# Mutational analysis of a minibinder against RsfS

The target is the ribosomal silencing factor RsfS from Methylacidiphilum.

Target sequence: MSQRKAIRKHKAVLDIVLNKIDPFPPTSSHTALERDNLKLAQRCKTIILEKKGLDPLILDLRQISSFVDFFVVCTATSEPHLKALAFELEKKIREEFHLEPIHIEGSSKSHWIIIDYGPLLIHVFTEKERAFYELEKLWGDAPVL

Starting binder sequence: MTEEERRERRDRIEREVVMALIMLRVPLRYLRPTSYWPEVAGAAPSLEVDFDVSDDELEAKLQELKAFMAYLEAVGRAVKAEQ

This is the structural model for those sequences.
Amino acid sequence: MSQRKAIRKHKAVLDIVLNKIDPFPPTSSHTALERDNLKLAQRCKTIILEKKGLDPLILDLRQISSFVDFFVVCTATSEPHLKALAFELEKKIREEFHLEPIHIEGSSKSHWIIIDYGPLLIHVFTEKERAFYELEKLWGDAPVL
Amino acid sequence: MTEEERRERRDRIEREVVMALIMLRVPLRYLRPTSYWPEVAGAAPSLEVDFDVSDDELEAKLQELKAFMAYLEAVGRAVKAEQ
């Protein structure tokens, strides 16, 4: 099969991968998730600081990854604090941006929660888990905002 | 190789496998075997990873995940170039 035919056959998948379109609800699309995602990431950083989250940062993946535009990364001081940060982020994003997460991975007992908003992933760690994964080093070519 | 070097290598492999799984879960969450995706779905590796394996076995799994990520990125670049 020629490269051009393969490309055309995969357009819908590429729209999911590259444009973050949700194929399950026919009305969901990448454009519904193309709100100002930088503004969303910056607001996450503010919410984290207001709720005493530690060392929030934004990794700008737009020029590096075809899958995700931004990581927001922060540290919670305890399992209850990890849960509270994740809850507050979800609440504020729903109130201010009218977005629900596509998926949430992990729990307070897992020491790492990932909140998936499509082009933006929020990583809430406890300190030990953040030090182990070293996301800012794994994505060292990504600008930090 | 020293024991510290082996531990560091294993830690690196584990970190990279977990990160590859996270990055692949975003695009693969919505893939289904359909007329639109059969070739991509058929090329996708299993995302079920057994961490209770040797370092070399886990490294092999990491390279499998990286190859699929590179495939997805190459296809994406080719589609953008056509537009």
């Amino acid at each position: 099969m020629s490269q051009r035919k393969a490309i055309r056959k995969h357009k819908a998948v590429l729209d999911i991968v590259l444009n973050k379109i949700d194929p399950f609800p026919p009305t969901s699309s990448h454009t519904a998730l193309e709100r100002d995602n930088l503004k969303l990431a910056q607001r996450c950083k503010t919410i984290i600081l207001e709720k005493k989250g530690l060392d929030p940062l934004i990794l700008d993946l737009r020029q590096i990854s075809s899958f995700v535009d931004f990581f927001v990364v922060c540290t919670a001081t305890s399992e209850p604090h990890l849960k509270a940060l994740a809850f507050e982020l979800e609440k504020k994003i729903r109130e201010e941006f009218h977005l629900e997460p596509i998926h949430i991975e992990g729990s307070s007992k897992s020491h790492w929660i990932i909140i998936d908003y499509g082009p933006l992933l929020i990583h809430v760690f406890t300190e030990k888990e953040r030090a182990f994964y070293e996301l800012e080093k794994l994505w060292g070519d990504a600008p930090v905002l | 190789m020293t024991e510290e070097e082996r531990r560091e290598r294993r830690d690196r492999i584990e970190r990279e496998v977990v990160m590859a799984l996270i990055m692949l879960r975003v695009p693969l969450r919505y893939l289904r075997p359909t007329s639109y995706w059969p070739e991509v779905a058929g090329a996708a590796p299993s995302l079920e990873v057994d961490f209770d394996v040797s370092d070399d076995e886990l490294e092999a799994k990491l390279q499998e995940l990286k190859a699929f990520m590179a495939y997805l990125e190459a296809v994406g670049r080719a589609v953008k170039a056509e537009q």

All structures and outcomes described here are computed predictions, and none rests on a binding measurement.

## 1. M19I + E73A

The binder's Met19, in helix 1, rests against target Trp112, Leu135 and Leu138, while Glu73, in helix 3, grazes the target loop from Ile64 to Phe67. Mutating both gives a large predicted loss, so the parent sequence, the best design so far, is kept. The variant has no reliable pose, and neither mutation can be blamed individually.

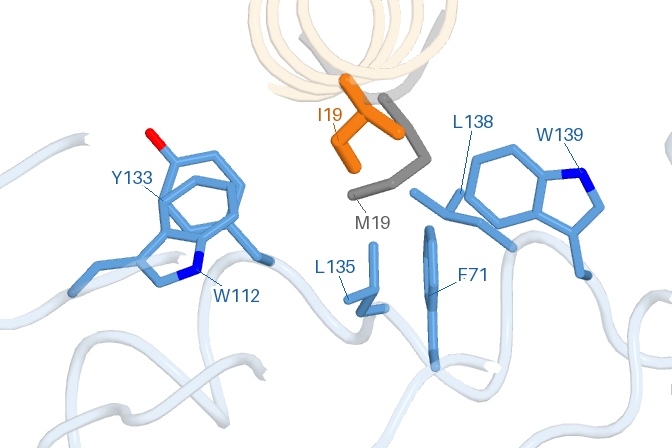
M19I near target Trp112, Leu135 and Leu138, with the old side chain gray, the new one orange and target residues blue. Dashes in these pictures mark polar contacts in a single prediction; the description keeps to bonds found in a majority of the models.

## 2. R32I + V75M

Arg32 in helix 1 lies against target Phe24, and Val75 in helix 3 makes no lasting contact. Computed binding goes down sharply, and the parent sequence stays. No dependable pose emerges, although branched isoleucine may be a poor substitute for the long, flexible arginine.

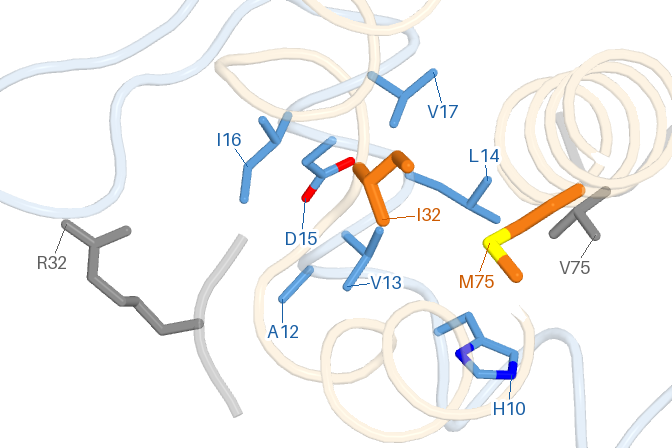
R32I + V75M overlaid on the parent pose, near target Val13, Leu14 and Val17.

## 3. L31A + Y36L

Neither Leu31 in helix 1 nor Tyr36 in helix 2 touches the target consistently. The modelled interaction is essentially unchanged, and the mutations are not retained. The binder shifts, but both smaller side chains remain out of steady contact, which probably explains the tolerance.

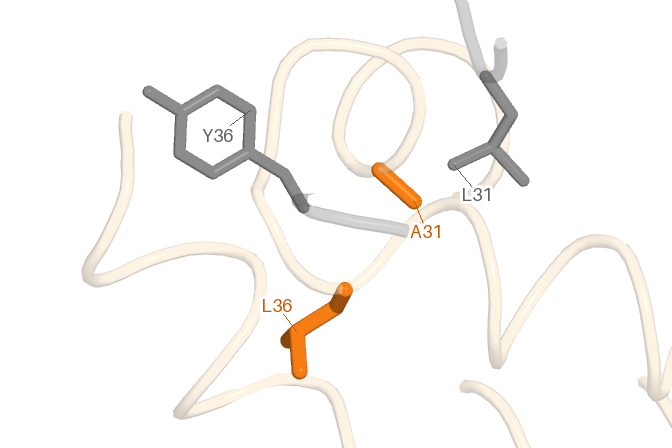
L31A + Y36L, with the parent overlaid on the new pose and no target residue close enough to draw.

## 4. D11V + R32V

In helix 1, Asp11 meets target Phe132 and Arg32 meets target Phe24. Two valines are predicted to weaken binding greatly and are discarded. The pose is uncertain, but removing two charges and adding two residues ill suited to helices could both matter.

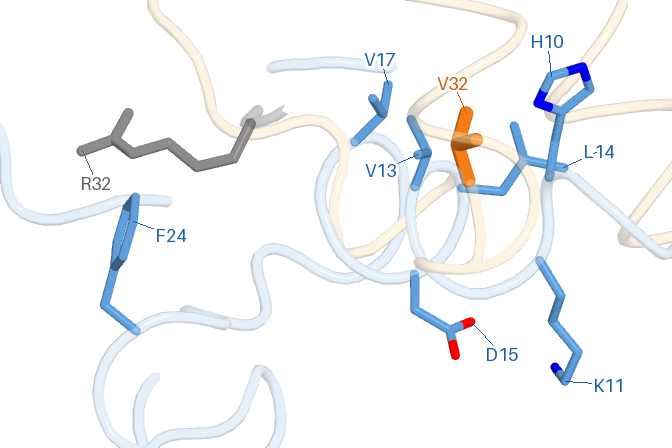
R32V overlaid on the parent pose, near target Leu14, Val17 and Phe24.

## 5. R32K + E73G

This variant alters Arg32, which contacts target Phe24, and Glu73, at the fringe of the target's Ser66 loop. The modelled interaction gets much weaker, leaving the parent sequence in place. No trustworthy pose is found. Lysine preserves the charge but not arginine's flat guanidinium group, and glycine may loosen helix 3.

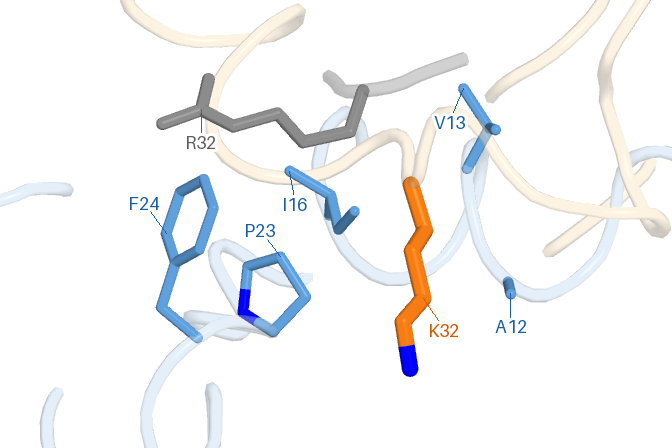
R32K overlaid on the parent pose, near target Pro23 and Phe24.

## 6. D11L + Y71L

Asp11 sits against target Phe132, whereas Tyr71 in helix 3 has no regular partner on the target. The result is a predicted loss, and both mutations are dropped. Leucine might seem a natural neighbour for an aromatic ring, but the variant cannot be placed reliably and the cause remains open.

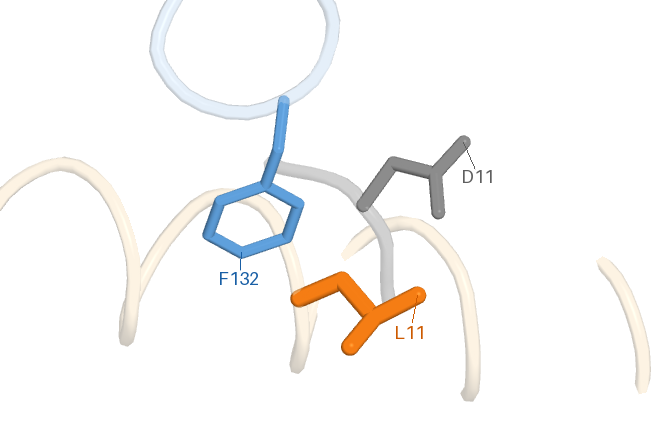
D11L beside target Phe132.

## 7. E48D + G76N

Glu48 in a binder loop and Gly76 in helix 3 both lack stable target contacts. Computed binding goes up, and this variant becomes the parent sequence. In the shifted pose, Asn76 hydrogen-bonds to target Ser66 and leans on Phe67, while Asp48 still makes no steady contact. The new amide is the likelier source of the gain, though it is not tested alone.

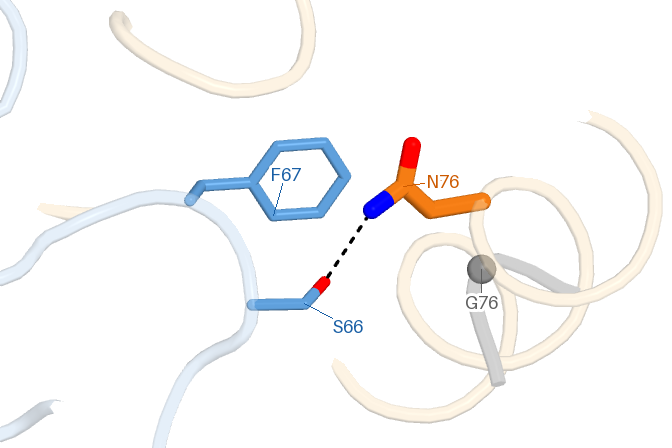
G76N near target Ser66 and Phe67, with the parent overlaid on the new pose.

## 8. R10G + I22L

Within helix 1, Arg10 has no persistent contact, while Ile22 sits on the target's strand residues Trp112 and Ile114. A large predicted loss follows, and the parent sequence is retained. With no credible pose, a helix destabilized by glycine cannot be distinguished from a poorly fitting leucine.

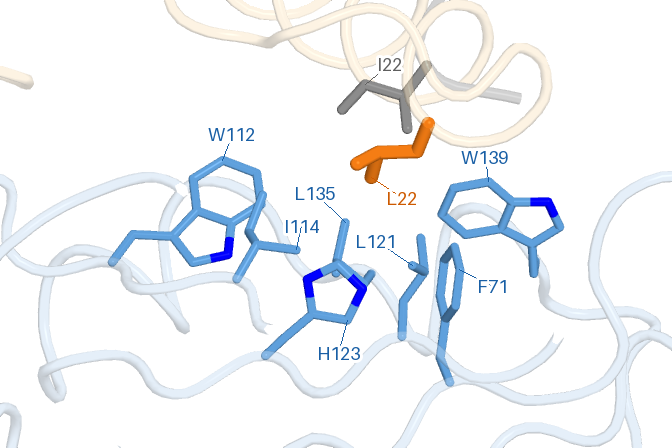
I22L near target Trp112, Ile114 and Leu121.

## 9. D11V + L21K

Asp11 contacts target Phe132, and Leu21, also in helix 1, only brushes target Leu14. The pair is predicted to weaken binding substantially and is set aside. Val11 still reaches Phe132, but Lys21 has no steady partner. As the binder moves, its Val26 gains target Leu121, while its Met19 and Met23 lose target Phe71 and Val68, respectively. This disturbed hydrophobic packing may account for the loss.

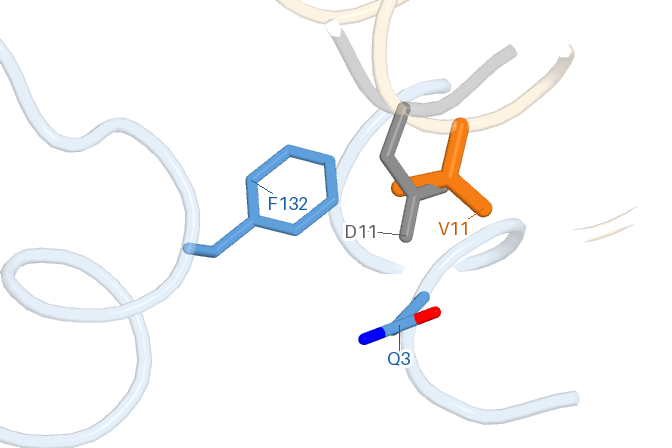
D11V near target Gln3 and Phe132.

## 10. R15Y + E16R

Arg15 in helix 1 hydrogen-bonds to the backbone of target Phe132, forms a salt bridge with Glu134, and lies along Phe132, Tyr133 and Leu138. The binder's Glu16 also touches Leu138. Computed binding falls steeply, so neither mutation is kept. The pose is unresolved, but tyrosine cannot form the salt bridge, a plausible contributor.

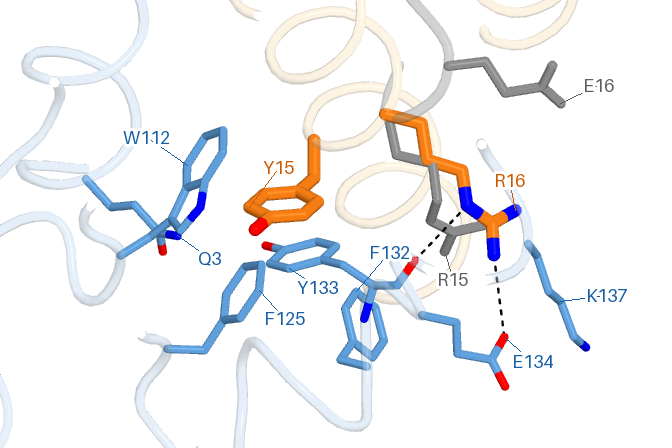
R15Y + E16R near target Phe132, Tyr133 and Glu134.

## 11. D52S + E73K

The binder's loop residue Asp52 skims target Gln3. In the current parent sequence, Glu73 hydrogen-bonds to the backbone and side chain of target Ser66 and contacts Phe67. The modelled interaction gets far weaker, and the variant is rejected. It has no dependable pose, though lysine's inability to accept hydrogen bonds offers one explanation.

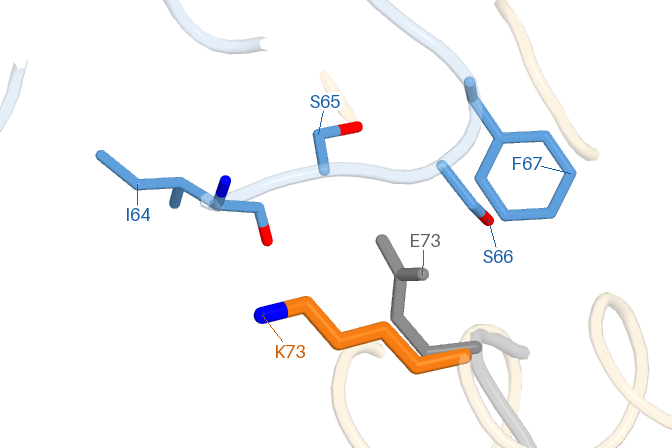
E73K overlaid on the parent pose, near target Ser66 and Phe67.

## 12. D11P + L72V

Asp11 adjoins target Phe132, and Leu72 in helix 3 presses on target Phe67. The predicted loss is large, so the parent sequence stands. Val72 keeps its contact, but Pro11 leaves Phe132, the pose moves, and binder Arg15 loses target Leu138. Proline, lacking a backbone NH, probably distorts helix 1.

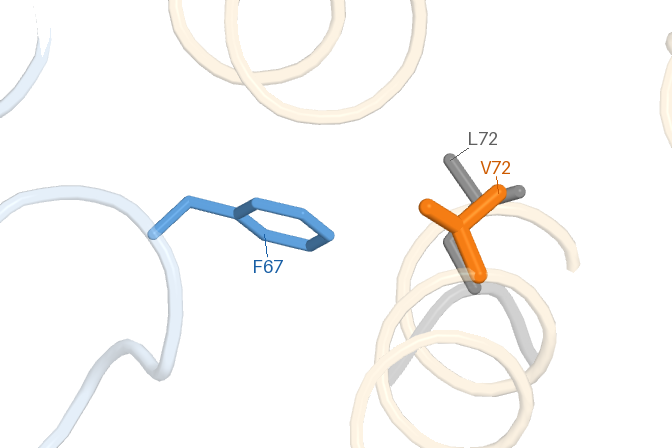
L72V beside target Phe67.

## 13. R32M + K80L

Arg32 now only grazes target Lys20 and Asp22, and Lys80 in helix 3 is marginally in contact with target Ser66. Computed binding goes down, and the mutations are not carried forward. Met32 finds target Ile21, Leu80 has no steady contact, and binder Arg15 loses target Leu138. The new hydrophobic contact apparently fails to compensate for the other changes.

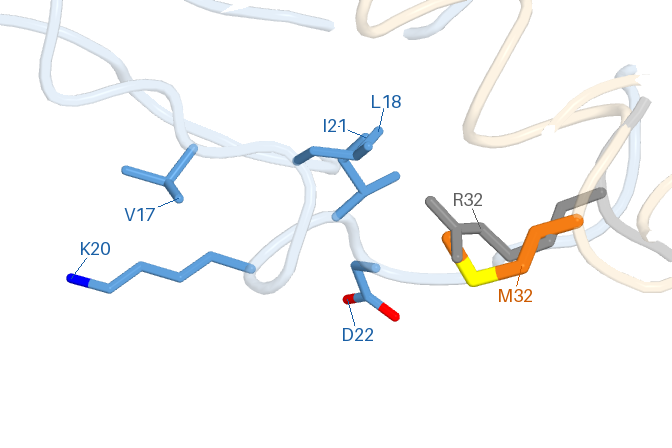
R32M near target Lys20, Ile21 and Asp22.

## 14. D11E + P27A

In helix 1, Asp11 touches target Phe132 and Pro27 touches target Phe67. The variant is predicted to strengthen binding greatly and becomes the parent sequence. Both new residues keep these partners, and in the adjusted pose binder Val26 gains target Leu121. Glutamate retains the charge with longer reach, and both replacements favor helices, so a better-formed helix 1 is a possible cause. Their individual contributions are unknown.

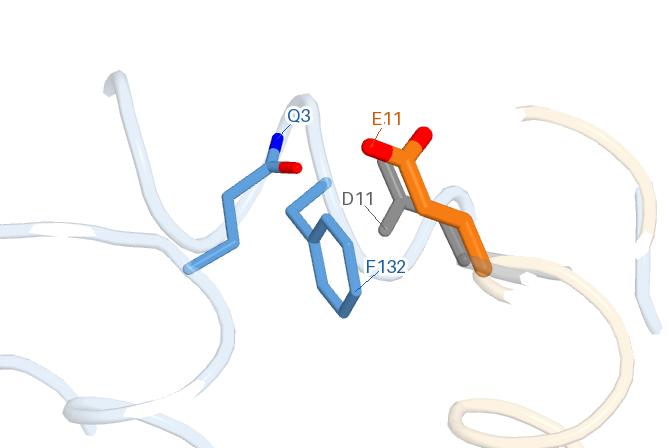
D11E near target Gln3 and Phe132.

## 15. I22Y + D52W

Ile22 nestles among target Leu14, Trp112 and Ile114, and Asp52 now forms a salt bridge with target Arg8. The modelled interaction gets weaker, and the parent sequence is kept. Tyr22 meets target Val17, Glu105 and Ile114, while Trp52 trades the salt bridge for packing on target Arg4 and Ile7. Binder Phe51 gains target Leu14, but binder Val26 loses target Val68 and Leu121. The bulky rings seem to displace the binder from its hydrophobic seat.

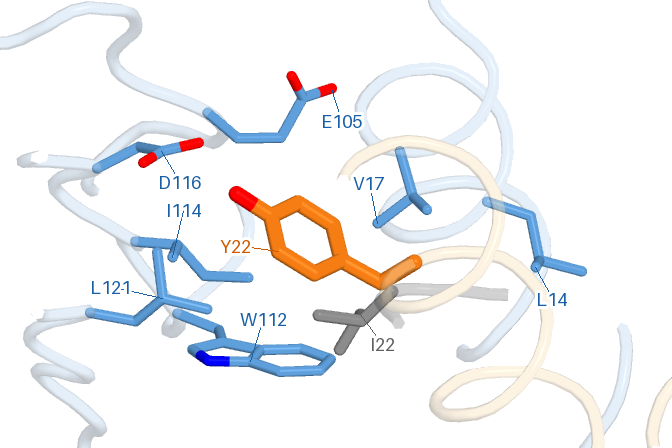
I22Y near target Val17, Glu105, Trp112 and Ile114.

## 16. M19I + I22V

Met19 contacts target Trp112, Leu135 and Leu138, and Ile22 contacts target Leu14, Trp112 and Ile114. Computed binding holds about level, so the parent sequence is not replaced. Ile19 adds target Tyr133 and Trp139, while Val22 gives up Leu14. The pose shifts: binder Met23 and Val26 lose target Val68, and binder Arg29 exchanges target Ile102 for His103 and a salt bridge with Glu105. Gains and losses appear to cancel. Isoleucine is thus tolerated at 19 here, suggesting that E73A or the earlier background mattered in variant 1.

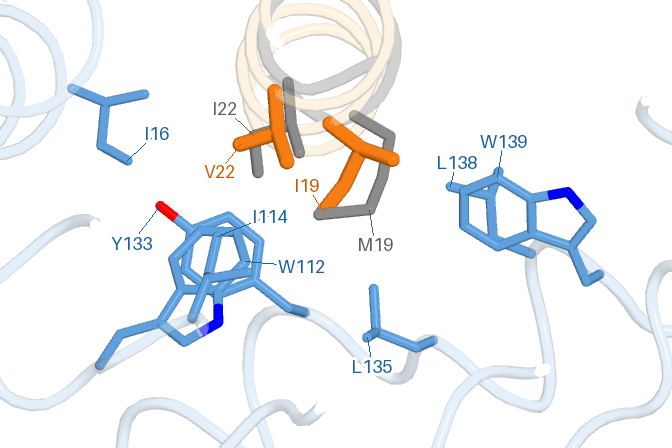
M19I + I22V near target Trp112, Ile114, Tyr133 and Trp139.

## 17. R15L + A27K

Arg15 holds its hydrogen bond to the target's Phe132 backbone, its salt bridge with Glu134 and its packing on Phe132 and Tyr133. Ala27 lies against target Phe67. The outcome is a large predicted loss, and the variant is discarded. No reliable pose results, but leucine cannot make arginine's polar bonds, and lysine may crowd Phe67.

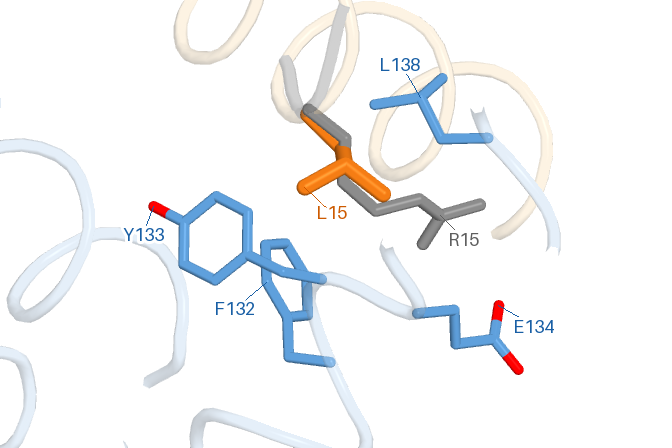
R15L overlaid on the parent pose, near target Phe132, Tyr133 and Glu134.

## What the predictions favor

The best design is variant 14, which carries D11E + P27A + E48D + G76N. Its interface is modelled with confidence, and its predicted binding is far stronger than that of the starting design.

Final binder sequence: MTEEERRERRERIEREVVMALIMLRVALRYLRPTSYWPEVAGAAPSLDVDFDVSDDELEAKLQELKAFMAYLEAVNRAVKAEQ

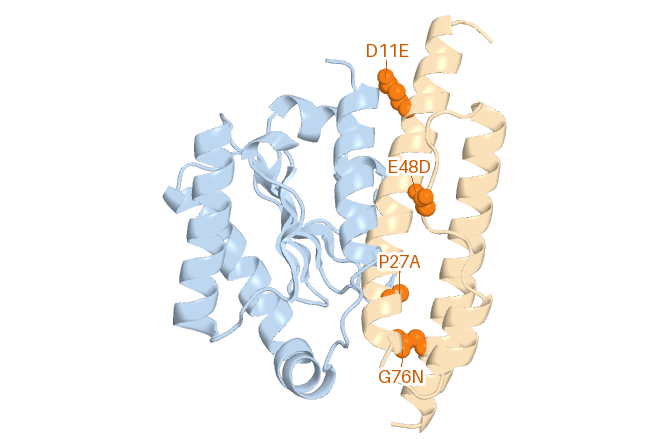
The final complex, with the target pale blue, the binder pale orange and side chains that differ from the start as orange spheres.

The predictions favor a hydrophobic face on helix 1. Binder Val18, Met19, Ile22, Met23 and Val26 cover the target surface around Trp112, Ile114, Val68 and Leu135, and compact aliphatic residues appear to suit positions 19 and 22. Charged residues border this face: binder Arg15 pairs with target Glu134, Arg25 with Glu105 and Asp116, Arg29 with Asp116, and Asp52 with Arg8. Position 11, beside target Phe132, fares best as glutamate.

At the target's Ser66 loop, the favored arrangement surrounds Phe67 with binder Ala27, Tyr30, Leu31 and Leu72, while binder Glu73 and Asn76 hydrogen-bond to Ser66.

Predicted losses accompany every variant that replaces binder Arg15, Arg32 or Glu73, puts glycine or proline into a helix, or places a nonpolar residue at 11, as well as the one with large aromatics at 22 and 52. These changes are best avoided, although all were tested in pairs and the evidence against any single mutation is indirect.